The target is a bacterial UDP binding domain-containing protein.

Target sequence: PKIALMGLAFKPNIDDLRESPAKYIVNKVLQNDNNGDYFIVEPNIEEHNVFKLTNYKEAIEKADIIVYLVAHMEFKELKIDADKIVLDFCGI

Starting minibinder: NKLSAAMKRLLKKGLIILAIVLLIIELLKKRKKGKPPPAGPGVKITREPTEAEMKAMYMIADKVADVYLDENAEYMSEEEVEEIRELSREAYNQ

All structures and binding effects here were predicted by computation, and none was measured.

## Step 1: Positions 56 and 68

Two edits to the starting binder, the first reference, came together in helix 3: alanine 56 to valine and tyrosine 68 to isoleucine. Ala56 had grazed the target's Pro1, Ile3 and Ile65, while Tyr68 lay against its Pro21 and Ile25.

I'd call the pair a loser for predicted binding. Val56 packed against Pro1 and Ile3, but Ile68 made no lasting contact. Losing the aromatic ring may have outweighed the gain, though neither edit was tried alone.

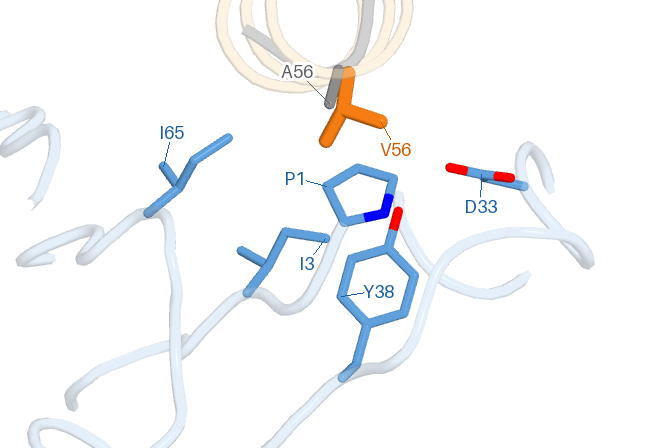
Alanine 56 to valine near the target's Pro1, Ile3 and Ile65, with the old side chain gray, the new one orange and the target's residues blue. Dashes in these pictures mark polar contacts in a single prediction; the text counts only contacts that most of the models share.

## Step 2: Position 49

Proline 49 to alanine changed a loop residue that rested on the target's Ile85.

The modelled complex was much tighter, and this variant became the reference. Ala49 only brushed Ile85, but elsewhere the binder's Tyr92 gained a hydrogen bond to the target's Asn32, and its Asp66 packed against Lys28. Removing proline's rigid ring may have let the binder settle better.

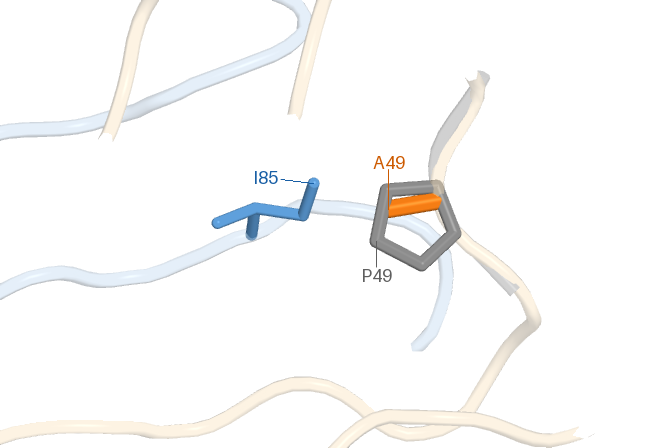
Proline 49 to alanine beside the target's Ile85.

## Step 3: Position 59

Methionine 59 to isoleucine replaced a helix 3 side chain lying against the target's Val29 and Asn32.

The edit was expected to lower affinity sharply. Ile59 touched the target's Asp33 instead, and the binder's Ile60 lost its hold on Ile3 and Phe89. Methionine's long, flexible chain probably fitted this spot better than a shorter, branched one.

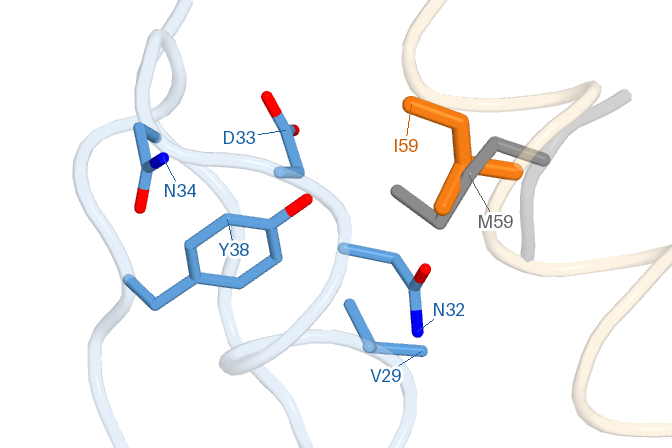
Methionine 59 to isoleucine near the target's Val29, Asn32 and Asp33.

## Step 4: Positions 17 and 20

In helix 2, isoleucine 17 went to alanine and isoleucine 20 to arginine. Ile17 had skimmed the target's Phe89, and Ile20 had packed against it.

I'd call this pair a winner for predicted binding, and it became the reference. Ala17 had no stable contact. Arg20 kept the Phe89 packing and added a salt bridge to the target's Asp88 and a hydrogen bond to that residue's backbone. Arginine suits a ring beside an acid, offering a greasy stem and a positive tip, but the credit belongs to the pair.

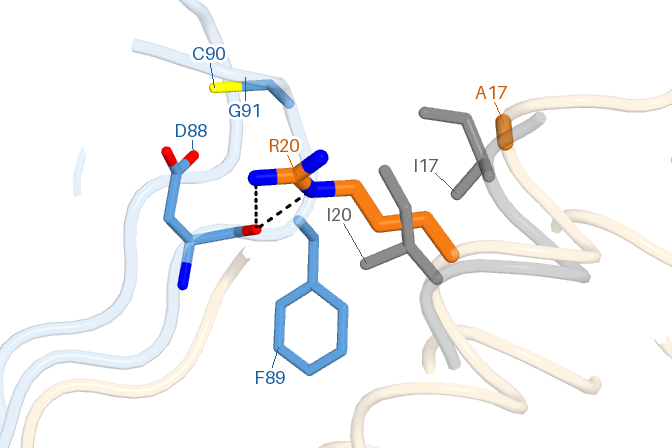
Isoleucine 20 to arginine and isoleucine 17 to alanine near the target's Asp88 and Phe89.

## Step 5: Position 17

Alanine 17 to proline altered a helix 2 residue with no regular target partner.

The complex was predicted to be about as tight as the reference, which stayed. Pro17 also sat clear of the target. The binder's Arg20 lost its salt bridge, suggesting that this bond was not essential.

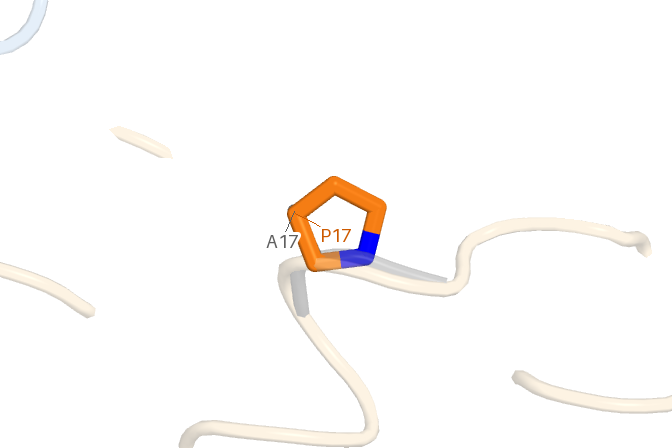
Alanine 17 to proline, with no target residue near enough to draw.

## Step 6: Positions 10 and 21

Leucine 10 went to alanine and valine 21 to isoleucine. Leu10, in helix 1, lay off the interface, while Val21, in helix 2, touched the target's Phe89.

Together they were expected to cut affinity heavily. Ile21 still met Phe89, Ala10 stayed away from the target, and Arg20's salt bridge disappeared. These contacts don't explain so large a drop.

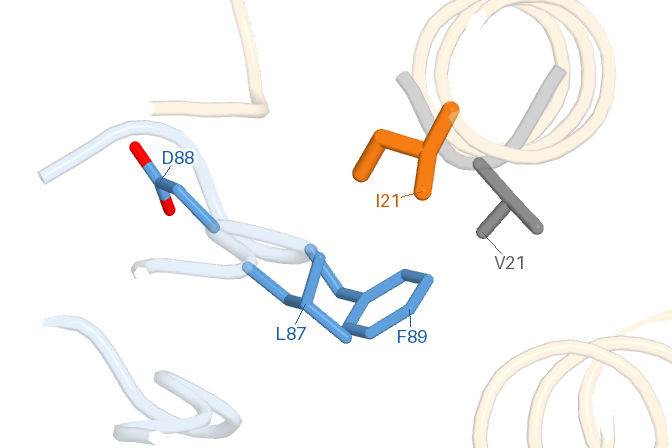
Valine 21 to isoleucine near the target's Leu87, Asp88 and Phe89, with the old binder laid onto the new pose.

## Step 7: Position 21

Valine 21 to alanine trimmed the same binder side chain at the target's Phe89.

I'd call it a loser for predicted binding. Ala21 still reached the ring, but presumably covered less of it. Valine may be about the right size here, although isoleucine was never tried alone.

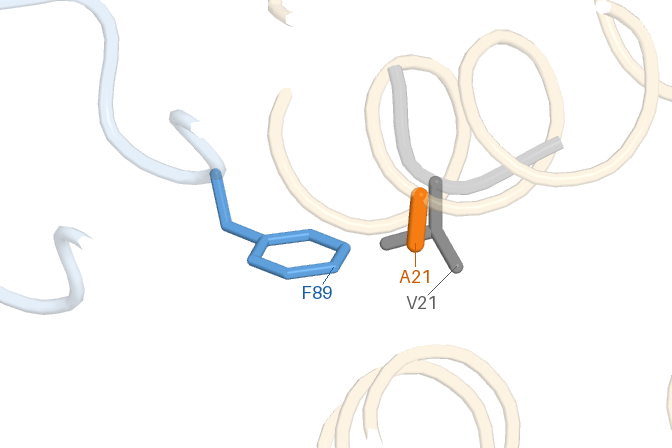
Valine 21 to alanine beside the target's Phe89.

## Step 8: Position 92

Tyrosine 92 to methionine replaced the helix 4 residue that hydrogen-bonded to the target's Asn32.

The computed complex was weaker than the reference. Met92 found no steady partner, and the binder's Asp66 came away from the target's Lys28. Methionine lacks tyrosine's hydroxyl, so the missing hydrogen bond is a likely cause.

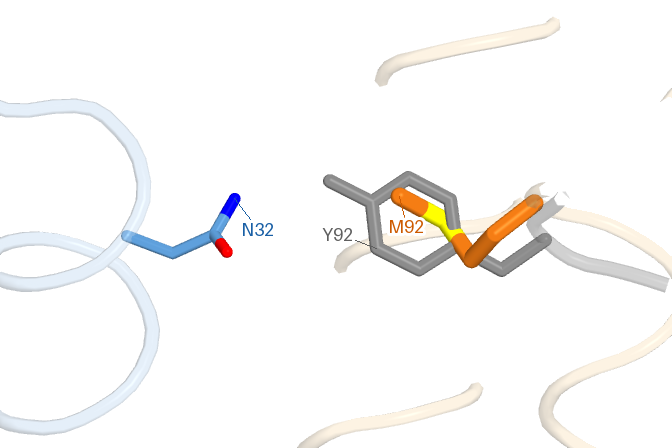
Tyrosine 92 to methionine near the target's Asn32.

## Step 9: Position 45

Isoleucine 45 to methionine changed a loop residue sitting on the target's Ile85.

The edit was expected to leave affinity roughly intact, and it was not kept. Met45 packed on Ile85 too, so either hydrophobic chain seemed to serve. The binder's Arg20 traded its bonds with the target's Asp88 for a hydrogen bond to the Phe89 backbone.

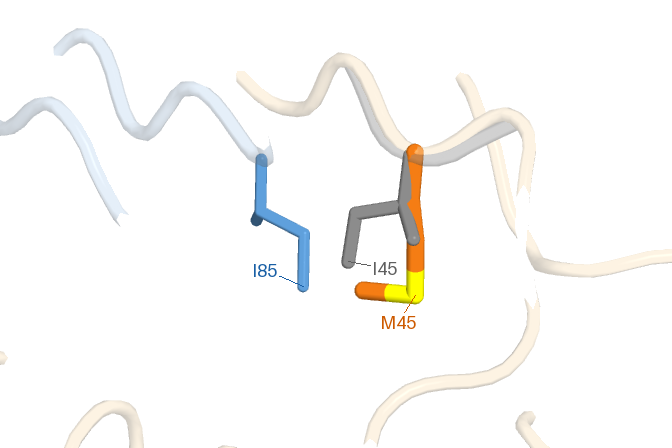
Isoleucine 45 to methionine beside the target's Ile85.

## Step 10: Position 41

Proline 41 to serine affected a loop residue with no consistent target contact.

I'd call it neutral for predicted binding, and the reference stood. Ser41 stayed off the target as well, which probably explains the tolerance.

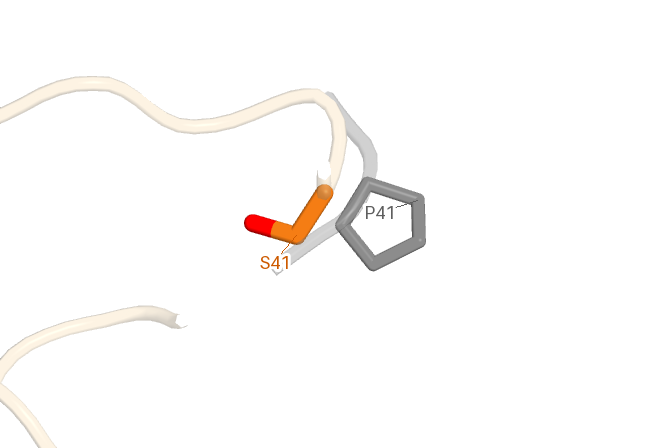
Proline 41 to serine, with no target residue within drawing range.

## Step 11: Positions 53 and 63

In helix 3, glutamate 53 went to asparagine and lysine 63 to leucine. Glu53 had packed against the target's Pro1, Ile65 and Ile85, close to the like-charged Asp64. Lys63 had lain along the target's Lys28, Val29 and Asn32.

The modelled complex was far weaker than the reference. The binder shifted: Asn53 touched only Asp64, Leu63 lost Lys28, and Arg20 left the target's Asp88 and Phe89. Any relief from charge repulsion apparently failed to repay the lost packing.

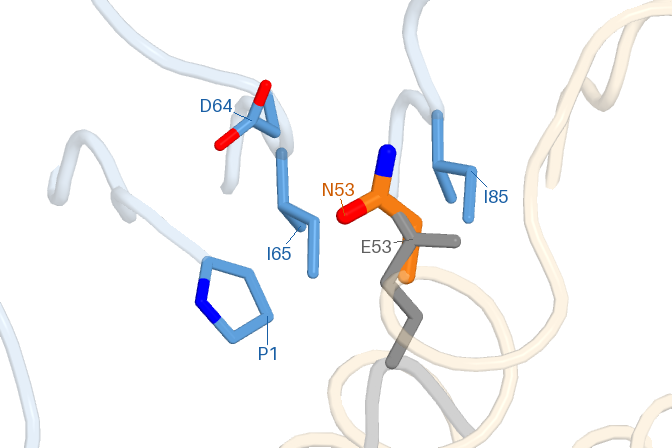
Glutamate 53 to asparagine near the target's Pro1, Asp64, Ile65 and Ile85.

## Step 12: Position 53

Glutamate 53 to aspartate kept the charge but removed one carbon from the side chain spanning the target's Pro1, Ile65 and Ile85.

This edit was expected to reduce affinity greatly. Asp53 retained only Ile85. With the charge unchanged, glutamate's value probably lay in its reach across this nonpolar patch.

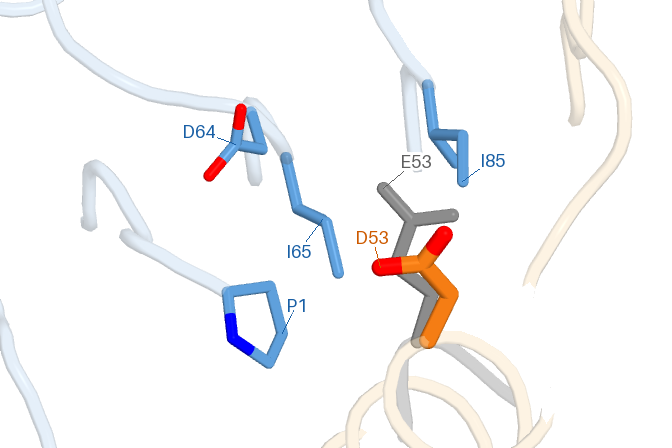
Glutamate 53 to aspartate near the target's Pro1, Ile65 and Ile85.

## Step 13: Positions 53 and 66

Glutamate 53 to serine came with aspartate 66 to lysine. Glu53 had covered that same patch, and Asp66, further along helix 3, had touched the target's Lys28.

I'd call the pair a heavy loser for predicted binding. No reliable pose emerged, so new contacts could not be read. Serine's shortness and a positive charge facing Lys28 are both plausible causes.

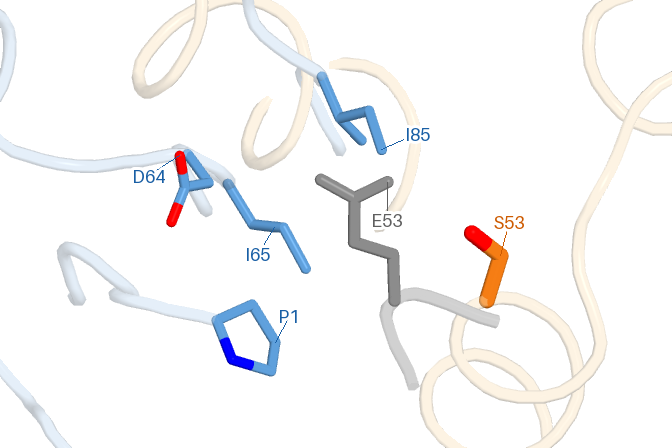
Glutamate 53 to serine near the target's Pro1, Ile65 and Ile85, with the variant laid onto the reference's pose.

## Step 14: Positions 60 and 66

Isoleucine 60 went to valine and aspartate 66 to tyrosine. Ile60 had nestled among the target's Ile3, Val67 and Phe89, while Asp66 met its Lys28.

The complex was predicted to be much looser than the reference. Val60 touched the target's Val67 and Leu87 but lost Ile3 and Phe89, and the binder's Arg20 lost Asp88 and Phe89. Tyr66 still met Lys28, without a complementary charge. Either an underfilled pocket or the missing acid could be responsible.

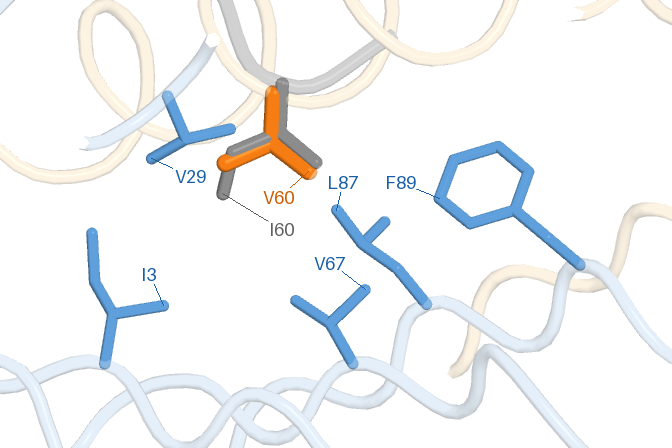
Isoleucine 60 to valine among the target's Ile3, Val67, Leu87 and Phe89.

## Step 15: Position 52

Alanine 52 to proline changed a residue early in helix 3 that just grazed the target's Pro1.

Affinity was expected to stay about the same, so the reference remained. Pro52 made the same faint contact. Proline is often tolerated near the start of a helix, which may be why it cost little.

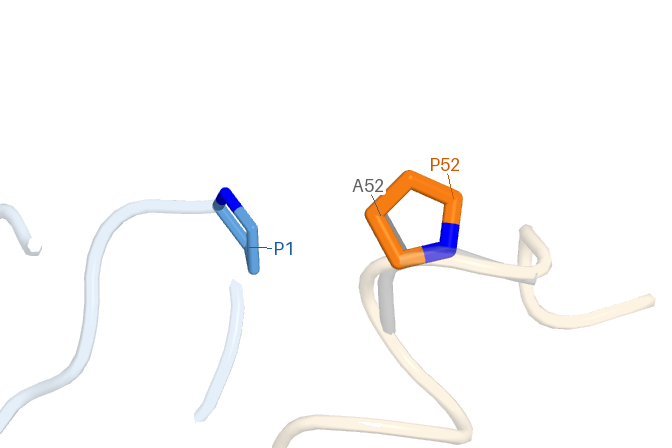
Alanine 52 to proline near the target's Pro1.

## Step 16: Positions 64 and 67

In helix 3, valine 64 went to isoleucine and valine 67 to glutamate. The binder's Val64 had touched the target's Ile25 and Phe89, and its Val67 had packed against Pro21, Tyr24, Ile25 and Lys28.

I'd call this pair a major loser for predicted binding. The variant could not be placed with confidence. Burying a charge on a largely hydrophobic surface is usually costly, though crowding by Ile64 may also have contributed.

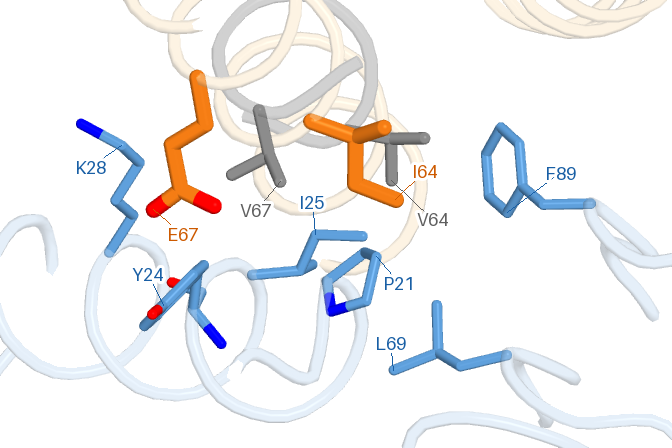
Valine 67 to glutamate and valine 64 to isoleucine near the target's Pro21, Tyr24, Ile25 and Phe89, with the variant laid onto the reference's pose.

## Step 17: Positions 45 and 63

Isoleucine 45 to methionine was paired with lysine 63 to alanine. Ile45 had rested on the target's Ile85, and Lys63 on its Lys28, Val29 and Asn32.

The modelled complex was about as tight as the reference, and neither edit was kept. Met45 held Ile85, while Ala63 touched only Lys28. Since Met45 alone had been neutral, the long lysine appeared dispensable.

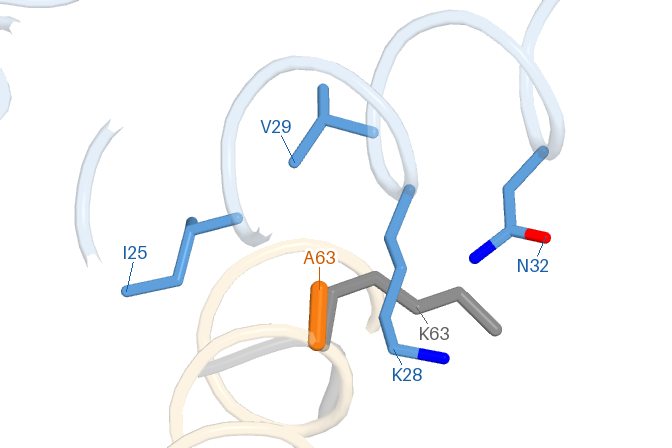
Lysine 63 to alanine near the target's Lys28, Val29 and Asn32.

## Step 18: Positions 53 and 59

Glutamate 53 and methionine 59 each went to aspartate. Glu53 had spanned the target's Pro1, Ile65 and Ile85, and Met59 had covered its Val29 and Asn32.

The pair was expected to lower affinity steeply. Asp53 kept only Ile85, and Asp59 made no lasting contact. A short acid seems a poor match for Val29, but Asp53 alone had already caused a large predicted loss.

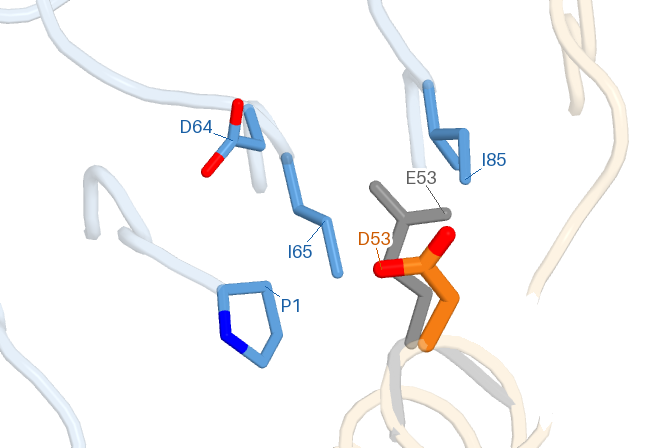
Glutamate 53 to aspartate near the target's Pro1, Asp64, Ile65 and Ile85.

## What the predictions favor

The best design came from step 4 and carried proline 49 to alanine, isoleucine 17 to alanine and isoleucine 20 to arginine. It was predicted, with a confident interface, to bind far better than the start.

Final minibinder: NKLSAAMKRLLKKGLIALARVLLIIELLKKRKKGKPPPAGPGVKITREATEAEMKAMYMIADKVADVYLDENAEYMSEEEVEEIRELSREAYNQ

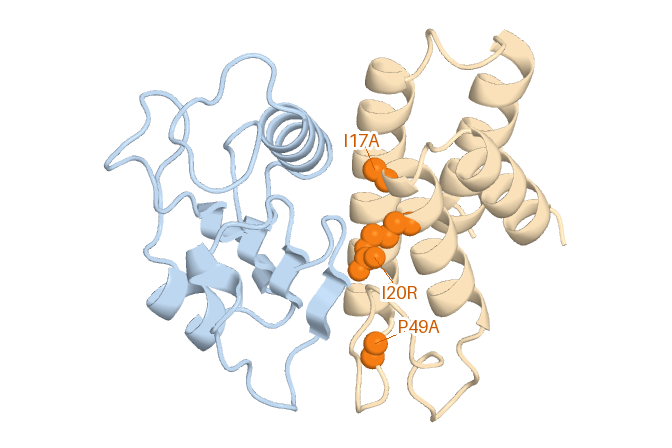
The whole final complex, with the target pale blue, the binder pale orange and the side chains that differ from the start as orange spheres.

The predictions favor a largely hydrophobic helix 3, with the binder's Met59, Ile60, Val64 and Val67 covering the target's Ile3, Ile25, Val29 and Phe89. Binder position 53 needs glutamate's reach, even beside the target's Asp64. In helix 2, Val21 and Arg20 suit the target's Phe89 and Asp88, although the salt bridge looks optional.

The binder's loop at 42 to 47 hydrogen-bonds along the target's backbone, with a hydrophobic side chain at 45 and alanine preferred to proline at 49. Tyr92 supplies a hydrogen bond to the target's Asn32. Binder positions 17, 41, 52 and 63 have some latitude.

The models argue against shortening side chains at binder positions 21, 53 or 59, or removing the tyrosine at 92. On evidence from paired edits only, they also discourage shrinking Ile60, replacing Asp66 or putting a charge at 67.